Student: How does a nanobody grip a site where acidic side chains lie among hydrophobic patches, so that covering one risks burying the other?

Tutor: That is the problem posed by this head-tail connector protein from Pseudoalteromonas. All structures and effects here come from computation, not experiment.

Student: These are the sequences, numbered sequentially rather than by an antibody scheme.

Target: MLVTTNQAKIQLEIEQDDDYYDEQIPDLIDRATGQVCGDIGRPIFETADQVPEQTEAPIILENLLPYETANLRTACLLQISSLFSNREVETDKPLNKNAAYTTAIKGFKRIIIG

Starting nanobody: EVQLQASGGGLVQAGGSLRLSCAASGSGYRIYSGAWYRQSPGKERELVAKSVDGITTYADSVKGRFTISNDAAKNTVDLQMNSLKPEDTAVYYCNAKFESKAVFGGSILDVWGQGTQVTVSS

The two are predicted to dock like this:
Amino acid sequence: MLVTTNQAKIQLEIEQDDDYYDEQIPDLIDRATGQVCGDIGRPIFETADQVPEQTEAPIILENLLPYETANLRTACLLQISSLFSNREVETDKPLNKNAAYTTAIKGFKRIIIG
Amino acid sequence: EVQLQASGGGLVQAGGSLRLSCAASGSGYRIYSGAWYRQSPGKERELVAKSVDGITTYADSVKGRFTISNDAAKNTVDLQMNSLKPEDTAVYYCNAKFESKAVFGGSILDVWGQGTQVTVSS
Repeated sequence: MLVTTNQAKIQLEIEQDDDYYDEQIPDLIDRATGQVCGDIGRPIFETADQVPEQTEAPIILENLLPYETANLRTACLLQISSLFSNREVETDKPLNKNAAYTTAIKGFKRIIIG
Repeated sequence: EVQLQASGGGLVQAGGSLRLSCAASGSGYRIYSGAWYRQSPGKERELVAKSVDGITTYADSVKGRFTISNDAAKNTVDLQMNSLKPEDTAVYYCNAKFESKAVFGGSILDVWGQGTQVTVSS
């Protein structure tokens, strides 16, 4: 798994023993991870066994180096913050202009040659 | 499907110690929150100890005597019970919340184990 419930709570400044958001956090993680997948143009899987045939450029978490996992987690956590903050009001800069986010996903993006 | 198996109960003399263990069976999930409850005859089930990623809460009656711990490698929630008293006699139940290890399709499951009897003789 890329982001645990506890890691999401830390990102959102929610106390670890506060379970008020426990029903929402799994969906938030899914939506954030999905946005990262869309931004990098690559699907993410836990293990190679899970990858469907003919999948192009999959990211397989068990094969990542520690720093690669940390960068990908950072991107997901930033998406989590953005989604959580914008659930009612849009006021912040878009993530596609965020330097930390752009840097975190840089090594994972599909290269388009043309 | 996830199941919890409690073990480690039994009969012990006052002042003694026991270690209860609660092990998850099933793949694809991890324990994110673990708790132990107990129920004495004629009483309601009460929280004994709770752990959420190392943040612990204890009933006042067991503080300093009991220690809850999670072992992520074994996927267990353990309760070390020291300085046991006759009033600690009860059926002990473990409870855990599980989160999916999958990248997508996450959910939190709330699961209860079978009770294990702890009896403390005076």

The best nanobody so far serves as each mutant's parent. What does Y32E+G105L do?

Tutor: In CDR1, Tyr32 rests on target Thr5 and hydrogen-bonds to target Asp22; in CDR3, Gly105's backbone bonds to target Asp30. The pair is predicted to be strongly deleterious, with no reliable pose. Charge repulsion or crowding could be responsible.

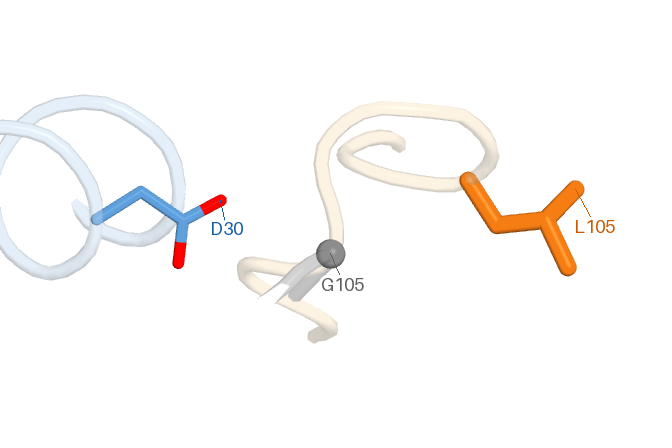
G105L overlaid on the parent's pose near Asp30, with old side chains gray, new ones orange and target residues blue. Here and below, any dashes link polar atoms that lie close in one sampled model; the text goes by what most predictions agree on, which may be fewer bonds.

Student: What about E99V?

Tutor: Glu99 in CDR3 lies against the target's Met1, Thr4 and Thr5, hydrogen-bonding to Thr5 and its backbone. Valine is predicted to be highly deleterious. No dependable pose emerges, probably because its side chain cannot make those bonds.

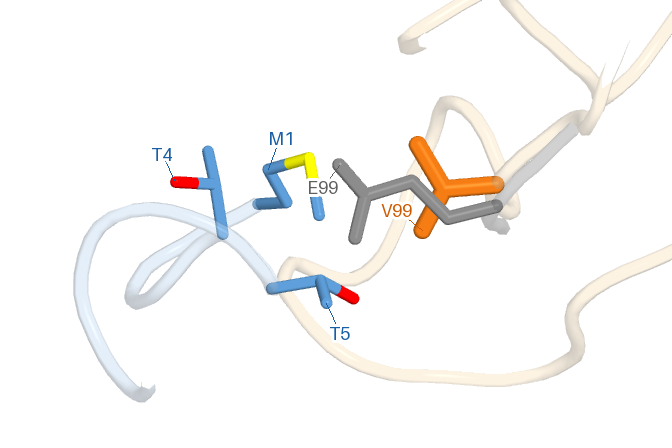
E99V overlaid on the parent's pose near Met1, Thr4 and Thr5.

Student: And F104N?

Tutor: CDR3's Phe104 covers Asp30, Thr33, Gly34 and Cys37 on a target helix. The prediction is strongly deleterious, with placement uncertain. A small amide presumably cannot replace a broad nonpolar ring.

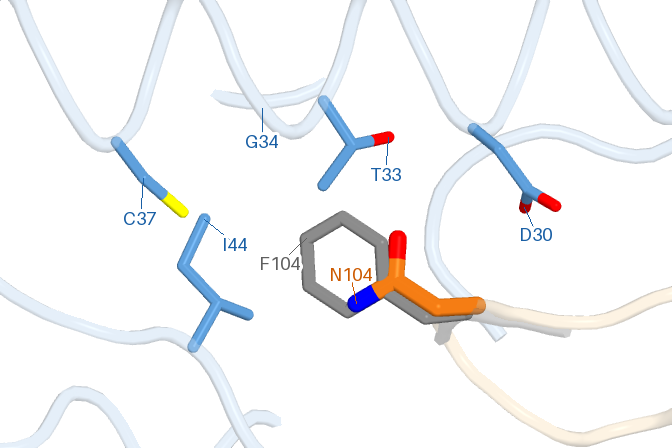
F104N with Asp30, Thr33, Gly34 and Cys37.

Student: Suppose the mutant is S100V+F104N?

Tutor: Besides replacing that ring, it changes CDR3's Ser100, which grazes target Met1. This too is predicted to be very deleterious, without a credible pose. F104N alone does as much, so valine's effect is unclear.

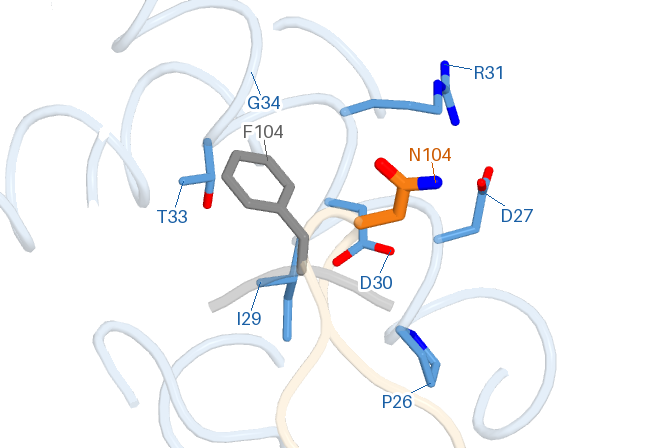
F104N overlaid on the parent's pose near Asp30, Thr33 and Gly34.

Student: How does I108N fare?

Tutor: Ile108 in CDR3 leans on target Asp22 and Pro26. The substitution is predicted to be beneficial and joins the parent. Asparagine keeps the proline contact and hydrogen-bonds to target Thr5 and the Asp22 backbone, apparently satisfying polar groups that isoleucine cannot.

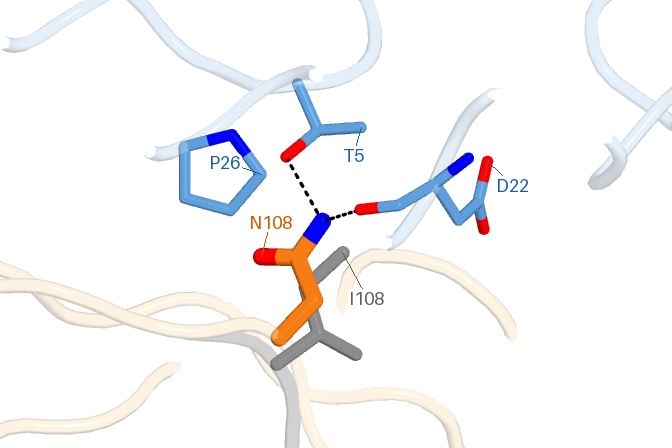
I108N with Thr5, Asp22 and Pro26.

Student: What follows from S107R+N108D?

Tutor: Ser107 in CDR3 brushes target Pro26, while Asn108 makes the bonds just described. Together they are predicted to be severely deleterious. Without a trustworthy pose, I cannot divide the blame.

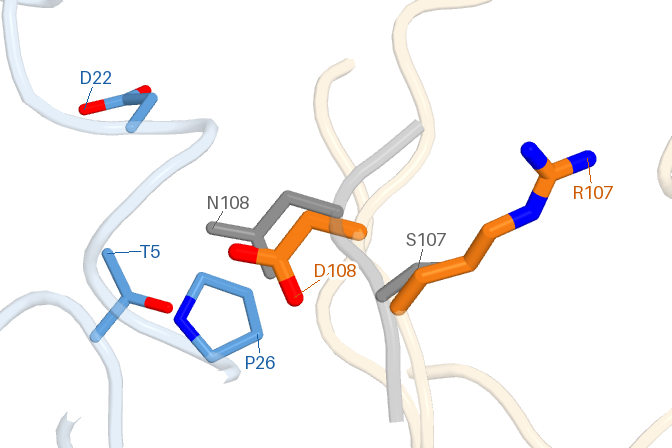
S107R+N108D overlaid on the parent's pose near Thr5, Asp22 and Pro26.

Student: And S107M?

Tutor: This replaces the serine skimming target Pro26, and is predicted to be deleterious. Methionine also just skims it, so the contacts leave the decline unexplained.

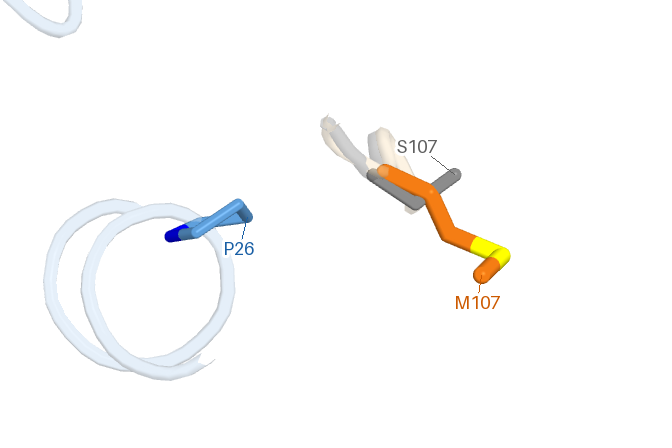
S107M with Pro26.

Student: What happens with S100I?

Tutor: Ser100 has only its glancing contact with target Met1. A strongly deleterious effect is predicted, and the pose becomes unreliable. Perhaps a branched side chain disturbs the loop's shape.

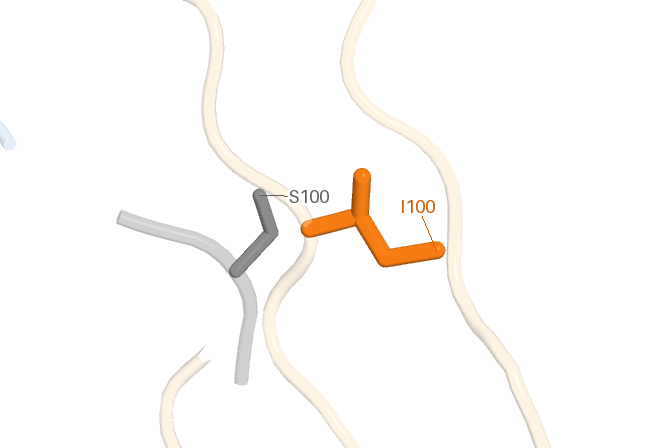
S100I, with no target residue close enough to draw.

Student: What about N108D alone?

Tutor: Asn108 bonds to target Thr5 and the Asp22 backbone, beside Pro26. Aspartate is predicted to be highly deleterious, yielding no convincing pose. It removes a hydrogen-bond donor and brings negative charge near Asp22, which could also account for the S107R+N108D result.

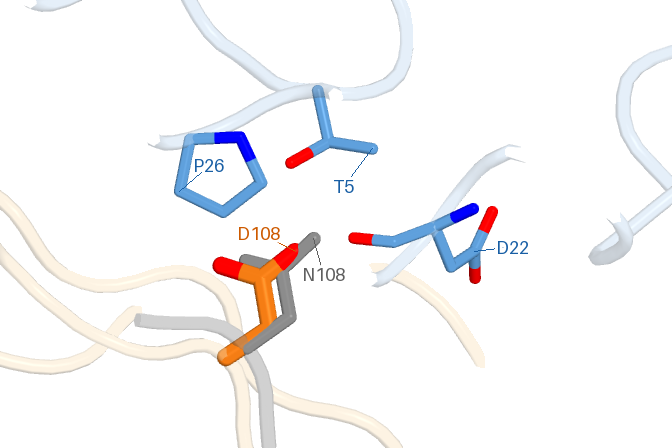
N108D overlaid on the parent's pose near Thr5, Asp22 and Pro26.

Student: And Y32T?

Tutor: Tyr32 now contacts target Thr5 and Asp22, hydrogen-bonding to Asp22 and, through its backbone, to target Asn6. The prediction is very deleterious, with no settled pose. Threonine keeps a hydroxyl but likely lacks the reach.

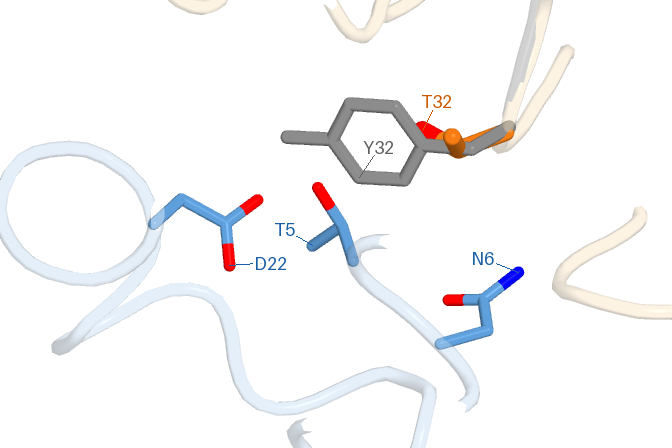
Y32T overlaid on the parent's pose near Thr5, Asn6 and Asp22.

Student: What does V103F do?

Tutor: Val103 in CDR3 sits against Ile44 and Glu46 in a target loop. Phenylalanine is predicted to be deleterious. It additionally reaches target Thr33 and Leu61, but Phe104 loses target Gly34 and Cys37, and the nanobody's Arg30 loses target Met1. The extra bulk seems to displace its neighbor.

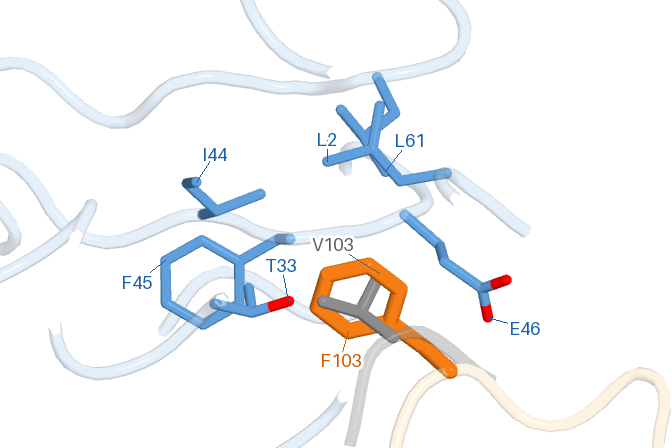
V103F with Thr33, Ile44, Glu46 and Leu61.

Student: How about A102V+G105P?

Tutor: CDR3's Ala102 has no steady partner; Gly105's backbone bonds to target Asp30. The combination is predicted to be severely deleterious, leaving the pose undetermined. Proline has no backbone NH to donate, a plausible cause, though valine may contribute.

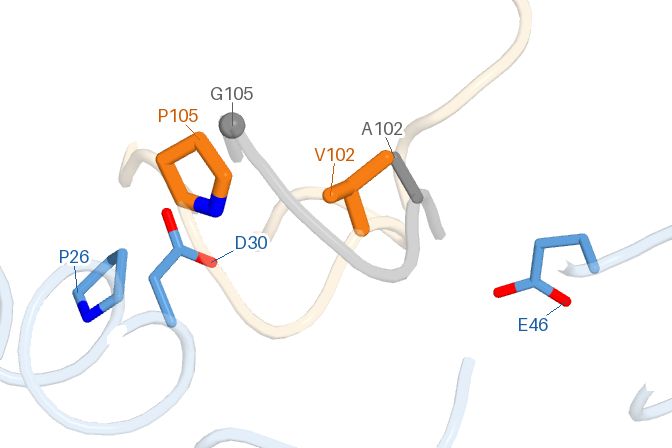
A102V+G105P overlaid on the parent's pose near Pro26, Asp30 and Glu46.

Student: And S33K?

Tutor: Ser33 in CDR1 makes no consistent target contact. Lysine is predicted to be beneficial and is carried forward. It forms salt bridges with target Asp17 and Asp19, and the nanobody's Lys50 also pairs with Asp17. A long cation evidently reaches acids that serine cannot.

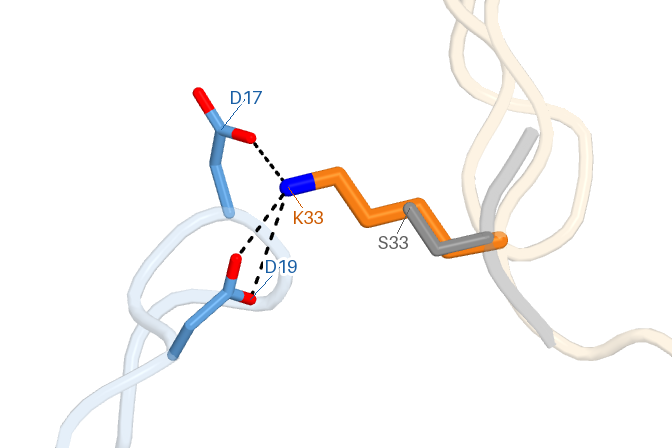
S33K with Asp17 and Asp19.

Student: What comes of D53I?

Tutor: Asp53 in CDR2 rests on target Asn6. The change is predicted to be deleterious. Isoleucine keeps that contact, and the nanobody's Ile55 gains one with target Gln16, so the contacts offer no explanation.

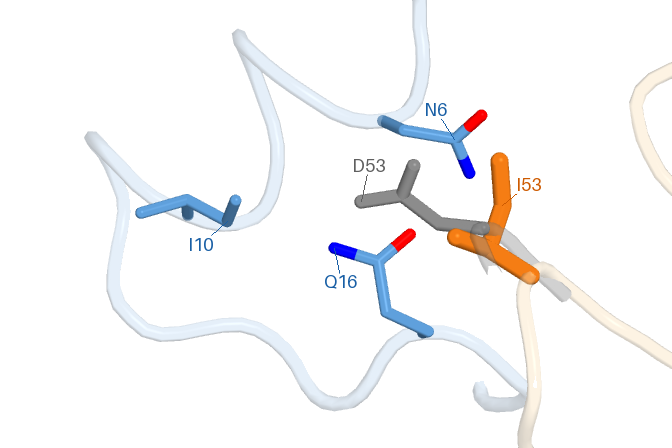
D53I with Asn6, Ile10 and Gln16.

Student: And F104Y?

Tutor: Phe104 spans target Asp30, Thr33, Gly34 and Cys37. Adding a hydroxyl is predicted to be deleterious. Tyrosine merely grazes Asp30, and Tyr32 stops packing against target Asp22. The patch appears not to accommodate a polar tip.

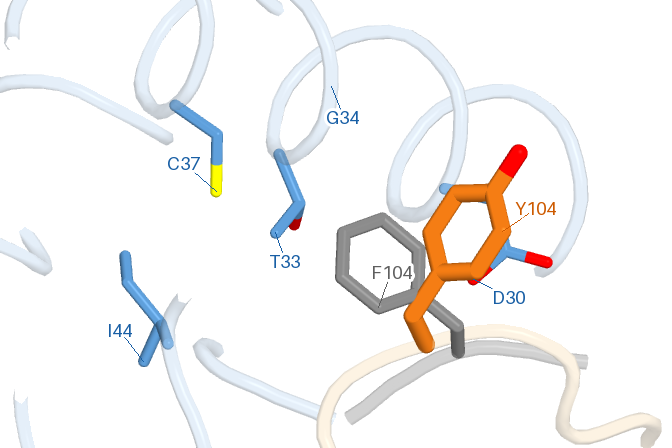
F104Y with Asp30, Thr33, Gly34 and Cys37.

Student: What about G106K?

Tutor: Gly106 in CDR3 lightly contacts target Pro26 and Asp30. The predicted effect is strongly deleterious. Lysine reaches target Met1, Pro26 and Ile29 and bonds to Asp30 and the Val3 backbone, while Ile55 meets target Gln16. However, Tyr32's packing on target Asp22, Lys50's salt bridge and Asn108's bond to target Thr5 disappear, possibly outweighing those gains.

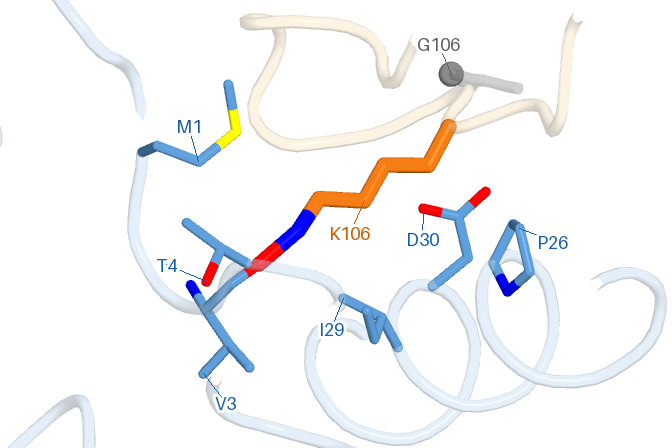
G106K with Met1, Val3, Pro26, Ile29 and Asp30.

Student: How does Y32W fare?

Tutor: Tyr32 touches target Thr5, Asn6 and Asp22, hydrogen-bonding to the last two. Tryptophan is predicted to be deleterious. It keeps the packing but neither bond. The nanobody's Lys33 and Lys97 lose target Asp19, Lys33 shifts toward target Asp22 and the like-charged Lys9, and Asn108 releases target Thr5. The larger ring seems to upset the polar network.

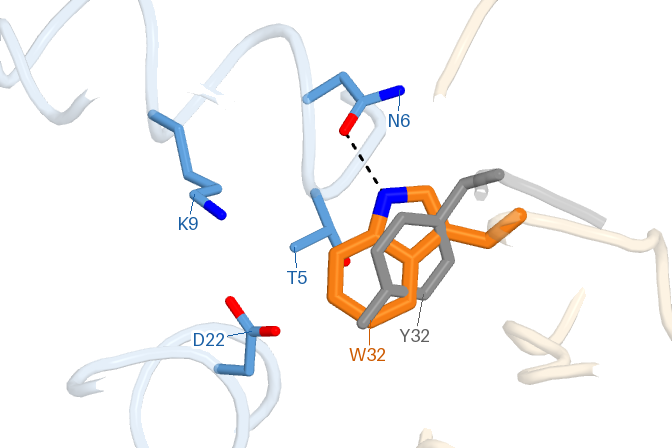
Y32W with Thr5, Asn6, Lys9 and Asp22.

Student: And E99D?

Tutor: Glu99 contacts target Met1 and Thr4 and bonds to Thr5. Shortening it is predicted to be deleterious. Aspartate retains these interactions, but Tyr32 loses its packing on target Asp22, perhaps because the shorter reach shifts the nanobody.

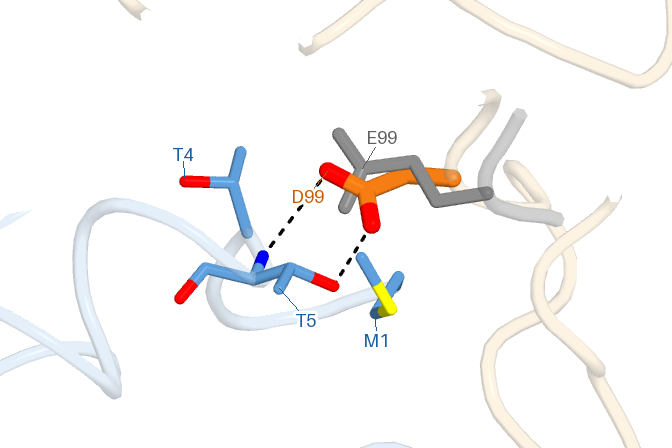
E99D with Met1, Thr4 and Thr5.

Student: What does A102S+G106R do?

Tutor: Ala102 now brushes target Met1, and Gly106 brushes target Pro26 and Asp30. This pair is predicted to be beneficial and is kept. Ser102 has no steady contact, and the nanobody's Lys101 loses a backbone bond to Met1. Arg106 lies across target Pro26, Ile29 and Asp30, bonding to the Val3 backbone and, through its own backbone, to Asp30. Unlike the lysine mutant, this one preserves the polar network. Arginine may fit better, but neither substitution is assessed alone.

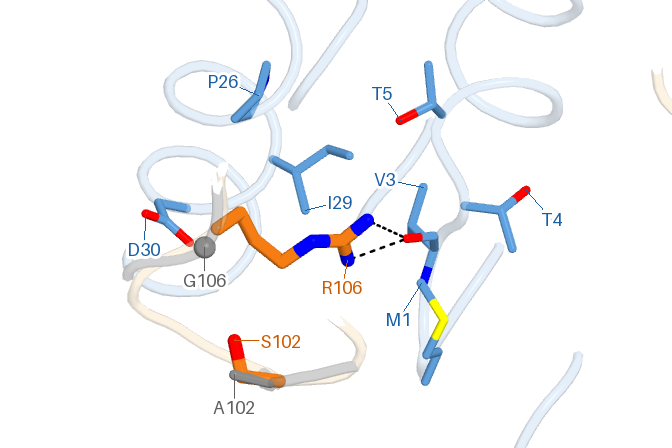
A102S+G106R with Val3, Pro26, Ile29 and Asp30.

Student: Which design is best overall?

Tutor: The one carrying S33K+A102S+G106R+I108N. It is predicted to be far better than the start, with moderate confidence in its interface.

Final nanobody: EVQLQASGGGLVQAGGSLRLSCAASGSGYRIYKGAWYRQSPGKERELVAKSVDGITTYADSVKGRFTISNDAAKNTVDLQMNSLKPEDTAVYYCNAKFESKSVFGRSNLDVWGQGTQVTVSS

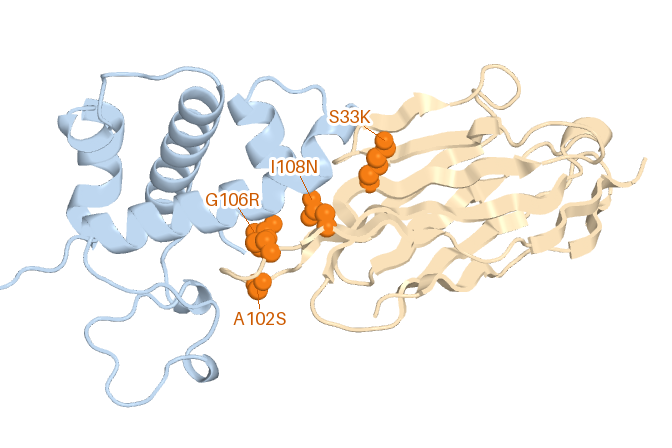
The final complex, with the target pale blue, the nanobody pale orange and changed side chains as orange spheres.

Student: So what does this target want?

Tutor: The predictions favor a nonpolar ring, Phe104, on the target's Asp30–Cys37 stretch, with compact Val103 against its Ile44 loop. Around target Thr5 and Asp22, they favor precisely sized hydrogen-bonding groups: Tyr32, Glu99 and neutral Asn108. Lysines at nanobody positions 33, 50 and 97 complement target Asp17 and Asp19. Gly105 offers its backbone to target Asp30, and Arg106 is favored in company with Ser102.

They disfavor negative charge at nanobody position 108, polar replacements at 104, resizing 32 or 99, and lysine alone at 106. Larger hydrophobic side chains at 100, 103 and 107 also fare poorly, as does isoleucine at 53. Added contacts seem to help only when the surrounding network survives.